# Fitting a nanobody to a PqqA binding protein

The chosen site on this PqqA binding protein from Gammaproteobacteria poses a mixed chemical problem: acidic side chains on helices lie beside aromatic rings and a short strand. A binder must cover nonpolar surface while making up for the water it strips from charged and polar groups.

Target sequence: MIENHHIINIAPLHRFQWEEAQQCFVILYPEGMVQLNPTAGEILRRCDGQRCVTDIVRDLQNTFPEGGNAIAADVSDFLEAAQEHGWISIK

Starting nanobody: QVKLEESGGGSVQAGGSLRLSCAASGHDLKYYSMGWFRQVPGKEREGVARIRFRSGSTWYADSVRDRFTISQDNAKNTVYLQMNSLKLEDTAIYYCTLRRSVPLVRGEGDIVWGQGTQVTVSS

Predicted structure:
């Protein structure tokens, strides 16, 4: 279970990057590539091994003020799903 | 394929109550939200209430806040809309909805719509 103080990084053997040909963010891993939804991309670009969940939410609220209080719940749901897919790790 | 099974509509006098149910068939809905939209003929569909399965957090339209309550039964993949203090203006077709709370990959995010349930409030 991911908690607000946990520091989030991209998982080993995975790379997060922008893909020019597809015009979206992607996760690359040994068996393939995932083309990310724009919201997923914005969350993952902040999973830098330095920010905790609270910091990620705060940065997103500052960048997308229209999201308001819903951003925290969105980030929580996303990070749990991403962890289940093996895209992220907790420091 | 997820399918939605709706029940609980009908007719009631103003001030009365009804409870709508919506069951989602299939698999784990942990990262999904369910809820209702409603539509009065000739008007646009409007959101009524939503609940996130994972957290249980809810949202309500201002027009129904404090009168309607959405709840979940995770064991049955079912949500309920308790509609109290019903008003004439609550008369509408109510559509159960299902969608991912946060889409992960490109192309996710489509809403699954139920068939609709008539709610009629009379004086």
């Amino acid at each position: 279970m991911i908690e607000n103080h946990h520091i989030i990084n991209i998982a080993p053997l995975h790379r997060f990057q922008w893909e020019e040909a597809q015009q979206c963010f992607v996760i690359l891993y040994p068996e393939g590539m995932v083309q990310l939804n724009p919201t997923a991309g914005e969350i993952l670009r902040r999973c830098d091994g330095q920010r905790c969940v609270t910091d990620i939410v705060r940065d997103l609220q500052n960048t997308f003020p229209e999201g308001g209080n819903a951003i925290a719940a969105d980030v929580s749901d996303f990070l749990e799903a991403a962890q289940e897919h093996g895209w992220i790790s907790i420091k | 394929q997820v399918k939605l099974e709706e029940s609980g509509g009908g007719s009631v006098q103003a001030g009365g109550s009804l409870r709508l149910s919506c069951a989602a068939s299939g698999h784990d809905l942990k990262y999904y939200s369910m809820g209702w939209f409603r539509q009065v003929p000739g008007k646009e569909r409007e959101g009524v209430a939503r609940i996130r399965f994972r957290s249980g957090s809810t949202w309500y339209a201002d027009s129904v806040r404090d009168r309607f309550t959405i709840s979940q039964d995770n064991a049955k993949n079912t949500v309920y809309l308790q509609m109290n203090s019903l008003k004439l203006e609550d008369t509408a077709i109510y559509y159960c909805t299902l969608r991912r709370s946060v889409p992960l990959v490109r192309g996710e995010g489509d809403i699954v719509w139920g068939q609709g349930t008539q709610v009629t409030v009379s004086s």

Nothing here is measured; every structure and outcome is a computer prediction. Residues are numbered sequentially along each chain, without an antibody numbering scheme.

At the start, the binder's K30 and Y31 in loop CDR1, and R52 and R54 in CDR2, face the target's acidic helix. CDR3 residues 102–106 cover the target's F78 and W87 and run along its strand. Each mutant is made from and compared with the reference, the best design so far.

## Mutant 1

What do R99E and L104E, both in CDR3, do to the starting design?

Prediction: The mutant scores below it, so the start remains the reference. E104 keeps the backbone hydrogen bond to target N37 and the packing against F78 and W87, but trades contact with A81 for a hydrogen bond to H85. Binder V105 gains a backbone hydrogen bond to target N37, and position 99 has no steady contact either way. Placing a charge beside aromatic rings may cost more than these bonds return in this setting.

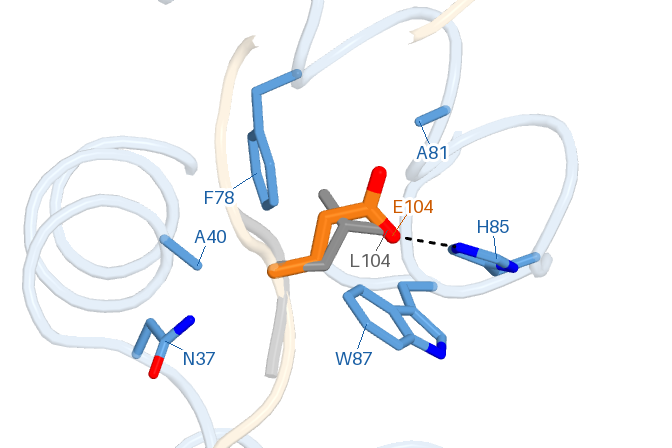
L104E near target F78, H85 and W87, with the old side chain gray, the new one orange and target residues blue. Only one of the repeated predictions is pictured each time, with dashes for its possible hydrogen bonds; the discussion ignores those that don't recur across predictions.

## Mutant 2

How does Y31F in CDR1 fare with V105F and I111P in CDR3?

Prediction: It scores above the start, and all three mutations enter the reference. Where valine touches only target V34, the larger F105 also reaches H85 and W87. F31 loses the hydrogen bond to target E84 but packs along D77, E80, A81 and E84. Position 111 has no steady contact, while binder E108 gains a backbone hydrogen bond to target N37. Wider aromatic packing is a plausible cause, though no mutation is tested alone.

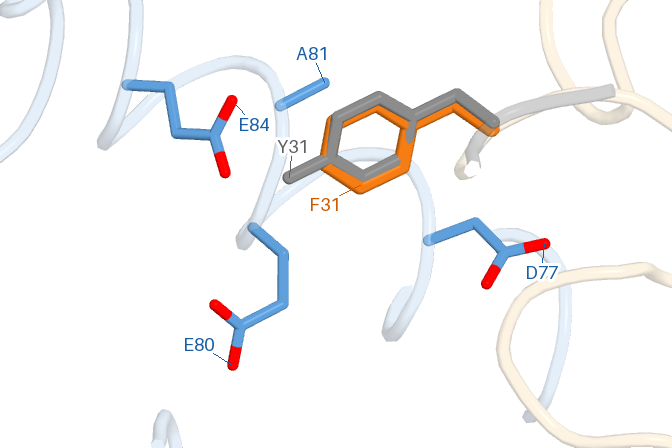
Y31F beside target D77, E80, A81 and E84.

## Mutant 3

What follows from R54K in CDR2 with S101K and L104R in CDR3?

Prediction: The design scores far below the reference and cannot be placed reliably on the target. In the reference, R54 bonds to target S76 and D77, S101 also bonds to D77, and L104 rests against F78, A81 and W87. Long cations may fit poorly at 101 and 104, despite the acidic surface nearby.

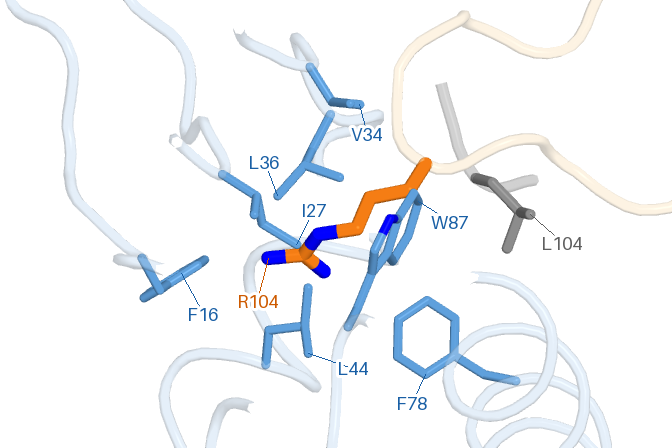
L104R, overlaid on the reference pose, with target V34, L36, F78 and W87.

## Mutant 4

Where does R52K in CDR2, paired with R106Y in CDR3, leave the design?

Prediction: It scores below the reference. K52 keeps a salt bridge to target D74 but loses the one to D77; arginine's broad guanidinium group is better shaped to span two carboxylates. Y106 retains packing on target C24 and Q35 and the backbone pairing, but loses arginine's other hydrogen bonds to Q22 and Q35. Either loss could contribute.

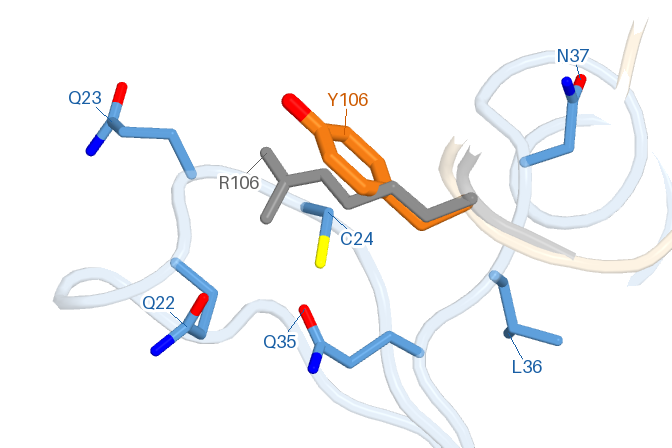
R106Y beside target Q22, C24 and Q35.

## Mutant 5

What is the effect of the neighboring mutations F105V and R106V?

Prediction: This pair scores below the reference. V105 touches target V34 and W87 but no longer H85. V106 still pairs with the backbone of target Q35, yet reaches neither Q22 nor C24. Binder E108 also loses its bond to target N37. The short side chains seem to leave too much surface unengaged.

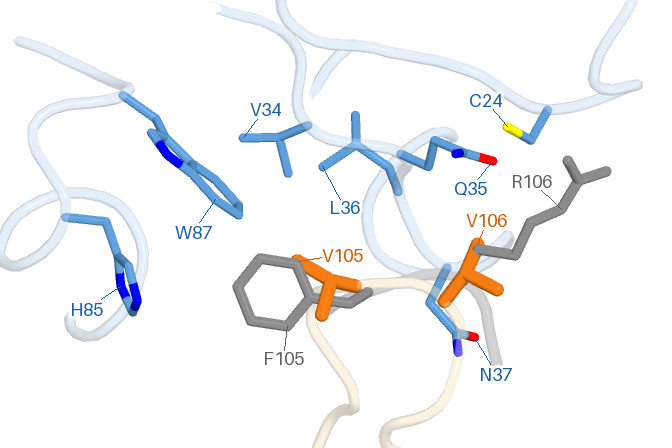
F105V and R106V with target C24, V34, Q35, H85 and W87.

## Mutant 6

How does the design respond to R100Y and F105G in CDR3?

Prediction: It scores far below the reference, with no dependable placement. R100 only grazes target A81, whereas F105 covers V34, H85 and W87. Glycine removes that ring and adds flexibility, making it the likelier cause, although R100Y could also disturb the loop.

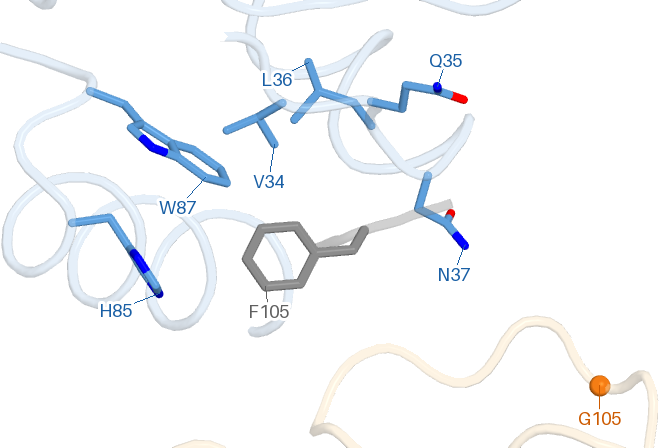
F105G, overlaid on the reference pose, near target V34, H85 and W87.

## Mutant 7

What happens with R54T, S101N and P103Q together?

Prediction: The combination scores far below the reference. N101 still hydrogen-bonds to target D77, and Q103 lies against N37 as proline does. The short, neutral T54, however, gives up all of arginine's contacts with target S76, D77 and E80, and binder E108 loses its bond to N37. Position 54 shows the clearest loss, but proline's rigidity may matter too.

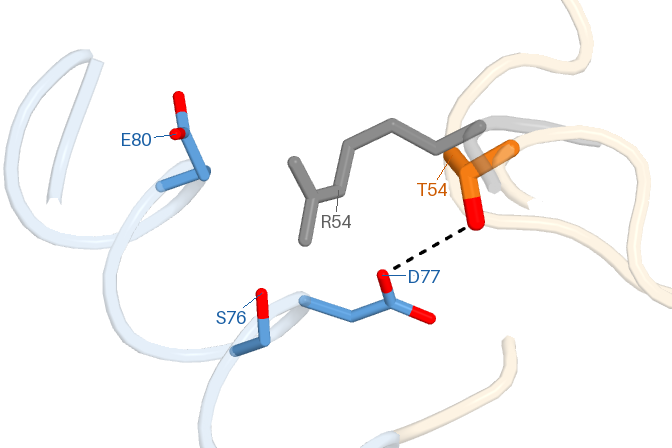
R54T opposite target S76, D77 and E80.

## Mutant 8

How do R54I, V102I and E108N compare with the reference?

Prediction: They score far below it, and the arrangement of the complex is uncertain. Isoleucine cannot reproduce the salt bridge from R54 to target D77. Extra bulk at 102 might crowd target D74 and F78, where valine packs. E108 bonds to target N37 through backbone, so the role of its side chain is unclear.

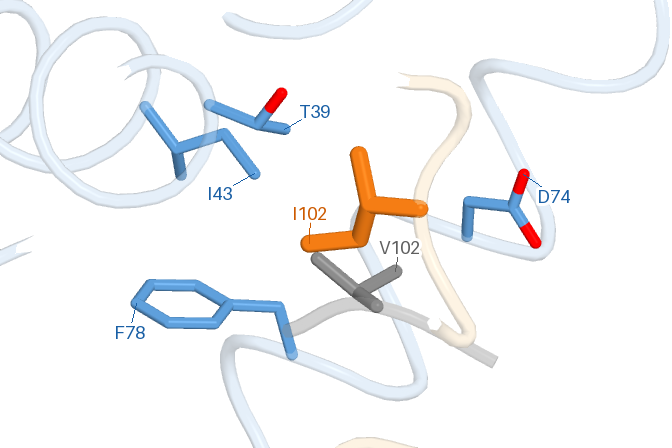
V102I among target T39, I43, D74 and F78.

## Mutant 9

What comes of exchanging side chains through F31L and L104F?

Prediction: The exchange scores far below the reference and yields no trustworthy pose. Leucine at 31 removes a flat ring from the target's helix between D77 and E84, while phenylalanine at 104 may be too bulky for leucine's place among target F78, A81 and W87. Both mutations preserve hydrophobicity, which suggests that shape matters.

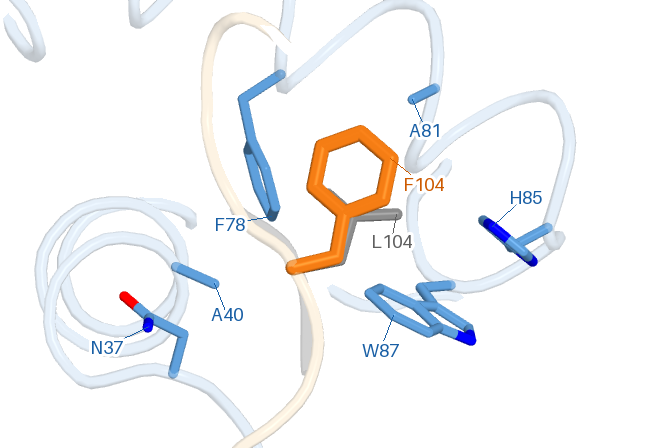
L104F near target F78, A81 and W87.

## Mutant 10

What do P103G and R106D in CDR3 bring?

Prediction: This mutant scores far below the reference, with its position on the target unresolved. Glycine removes the proline ring that rests on target N37 and probably loosens the loop. Aspartate is short and cannot donate the side-chain hydrogen bonds that R106 offers to target Q22 and Q35.

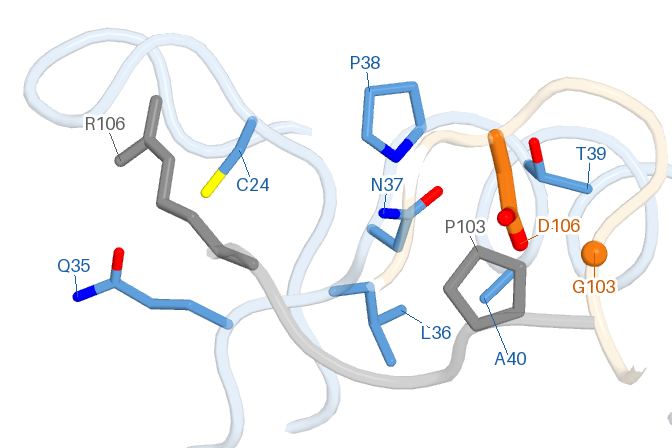
P103G and R106D, overlaid on the reference pose, with target C24, Q35 and N37.

## Mutant 11

How do R99E and L104E fare in a reference that now carries F31, F105 and P111?

Prediction: Here they score above the reference, and both are carried forward. E104 keeps the backbone bond to target N37 and the packing on F78, leaves A81 and W87, and hydrogen-bonds to H85. Binder F105 loses contact with H85, while R106 adds a hydrogen bond to target Q22. Position 99 still has no steady contact.

The same pair scores below its reference in mutant 1, so the surrounding sequence matters. Perhaps F105, by covering target W87, frees position 104 for a polar role.

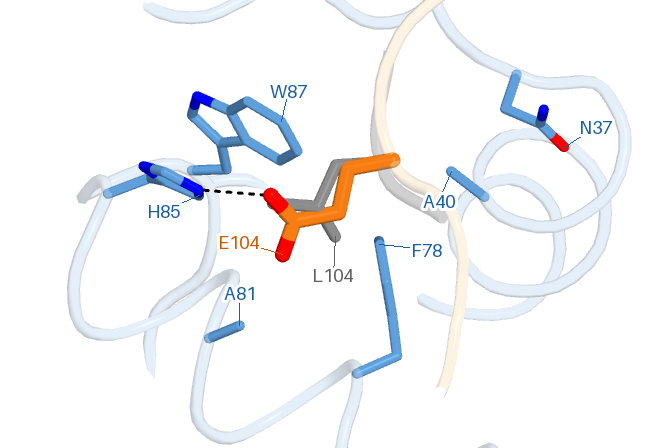
L104E with target N37, F78, H85 and W87.

## Mutant 12

What results from F31W and R106K, which each stay within a chemical class?

Prediction: The result scores far below the reference. W31 packs on target E80, A81 and E84, just as F31 does. K106 keeps its packing and its bonds to the target backbone, but loses those to the side chains of Q22 and Q35. Arginine's extra hydrogen-bond donors may matter, although these modest changes do not fully explain so large a drop.

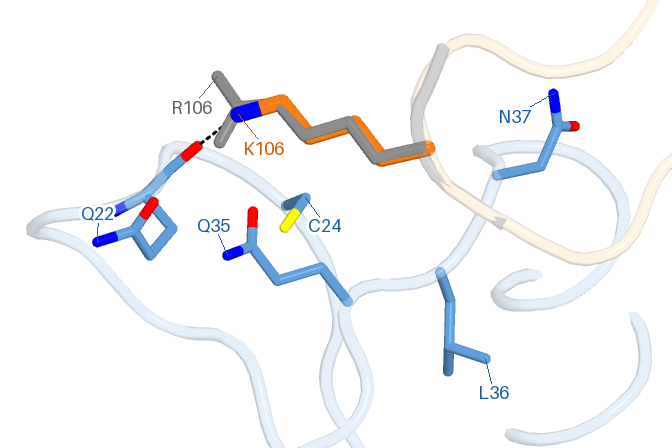
R106K beside target Q22, C24 and Q35.

## Mutant 13

Where does F31Y land when joined by R52G and S57N in CDR2?

Prediction: It scores far below the reference. Y31 regains the hydrogen bond to target E84 and touches D77, and N57 packs on target A73, which serine only brushes. G52, though, loses contact with A73 and the salt bridges to target D74 and D77. That loss probably outweighs the gains.

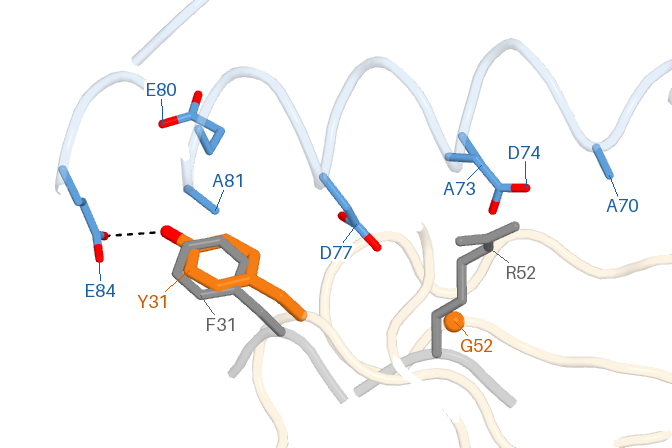
F31Y and R52G along target A73, D74, D77 and E84.

## Mutant 14

What does K30S in CDR1 do on its own?

Prediction: The single mutation scores far below the reference and leaves no reliable pose. K30 forms a salt bridge with target E84, for which serine has neither the charge nor the reach. The effect belongs to this position, and the missing ion pair is the likely reason.

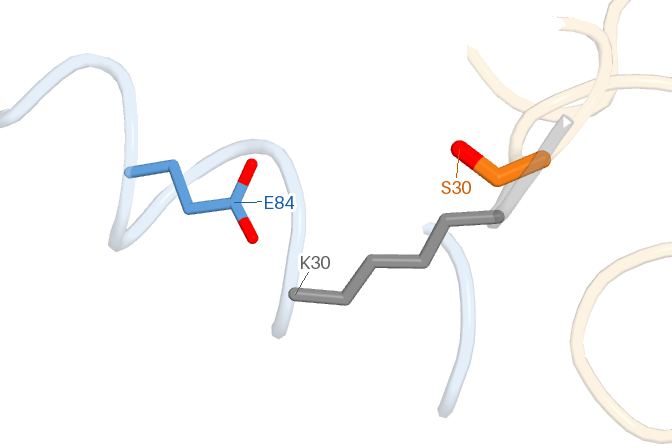
K30S opposite target E84.

## Mutant 15

What does S33I in CDR1 do on its own?

Prediction: It scores above the reference and is kept. Neither serine nor isoleucine touches the target steadily here, but contacts appear elsewhere: binder F31 packs on target D77, S101 hydrogen-bonds to that same aspartate, and V102 reaches target I43. The branched side chain may support the loops from behind, though the contacts do not establish this.

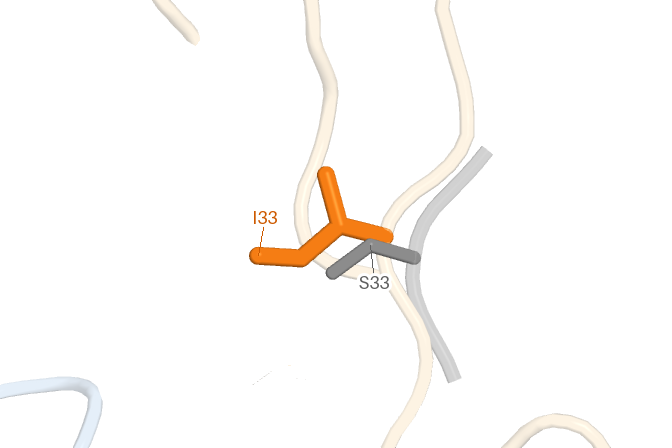
S33I, with no target residue close enough to be drawn.

## Mutant 16

How does the pair R54Y and S101H perform?

Prediction: It scores far below the reference, and no placement is convincing. In the reference, R54 bridges target D77 and E80 and hydrogen-bonds to S76, while the small S101 bonds to D77. The rings remove a positive charge and may crowd this polar network.

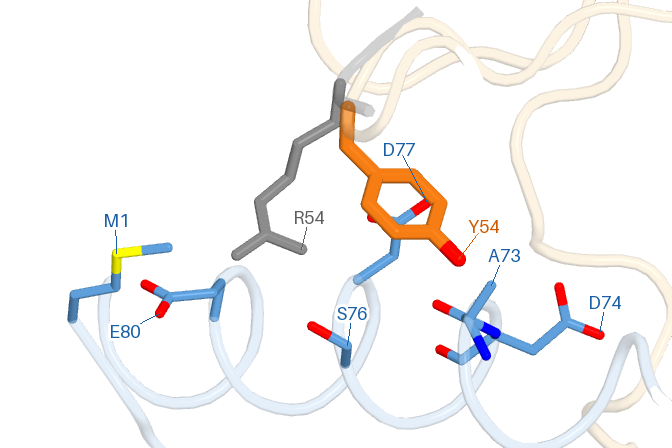
R54Y, overlaid on the reference pose, near target S76, D77 and E80.

## Mutant 17

What is the outcome of R52T with R106Y?

Prediction: The mutant scores far below the reference and lacks a well-defined pose. Threonine cannot form salt bridges to target D74 and D77, and tyrosine is unlikely to match arginine's bonds to Q22 and Q35. Y106 accompanies a smaller drop in mutant 4, where lysine keeps the charge at 52. That points to the charge, although the references differ.

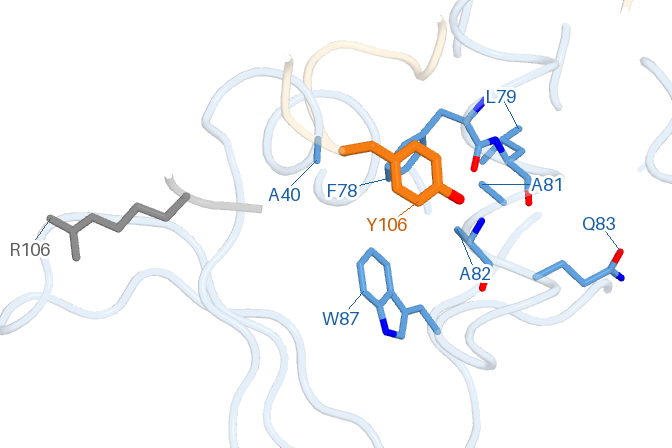
R106Y, overlaid on the reference pose, with target F78, A81 and W87.

## Mutant 18

What happens when R52G, P103G and R106G are combined?

Prediction: Together they score far below the reference, leaving the complex poorly defined. They remove the side chains that engage target D74 and D77 from position 52, N37 from 103, and Q22, C24 and Q35 from 106. Lost contacts and looser loops probably both contribute.

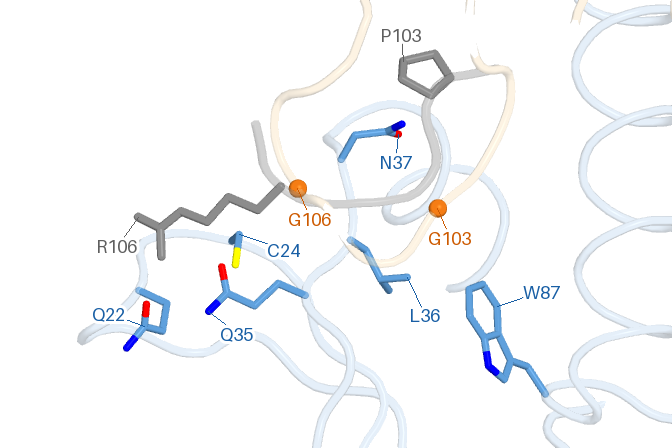
P103G and R106G near target Q22, C24, Q35 and N37.

## What this target wants from a binder

The best design overall is mutant 15, carrying Y31F, S33I, R99E, L104E, V105F and I111P. It scores far above the start, and its interface is predicted with confidence.

Final sequence: QVKLEESGGGSVQAGGSLRLSCAASGHDLKFYIMGWFRQVPGKEREGVARIRFRSGSTWYADSVRDRFTISQDNAKNTVYLQMNSLKLEDTAIYYCTLERSVPEFRGEGDPVWGQGTQVTVSS

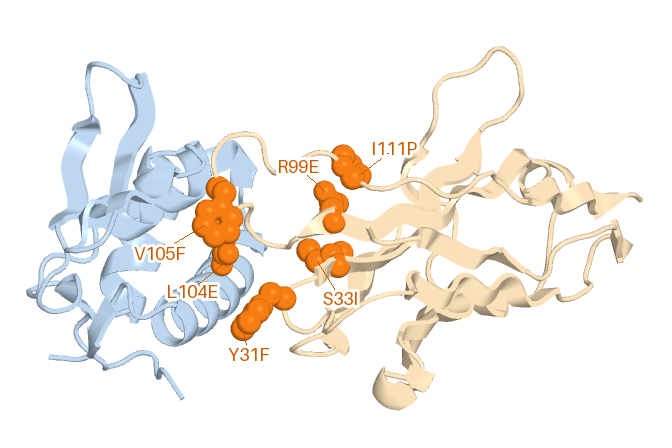
The final complex, with the target pale blue, the binder pale orange and side chains that differ from the start as orange spheres.

Along the acidic helix, the predictions favor long, well-placed cations: binder K30 for target E84, R52 for D74 and D77, and R54 for D77 and E80. Of these, only K30 is tested alone. Binder F31 lays a ring on the same helix, S101 offers it a small hydrogen-bond donor, and I33 appears to help indirectly.

In CDR3, they favor a compact nonpolar V102 against target I43 and F78, a rigid P103 against N37, an aromatic F105 over V34 and W87, and R106 bonding to Q22 and Q35. The binder's backbone at 104 and 106 pairs with target N37 and Q35. E104, which reaches target H85, is favored together with E99 only once F31, F105 and P111 are present.

The predictions argue against replacing the interface cations, even arginine with lysine, and against glycine in the contacting stretch of CDR3 or bulkier residues at 101 and 104. Most of these warnings come from combined mutations, so they apply less firmly to any single position.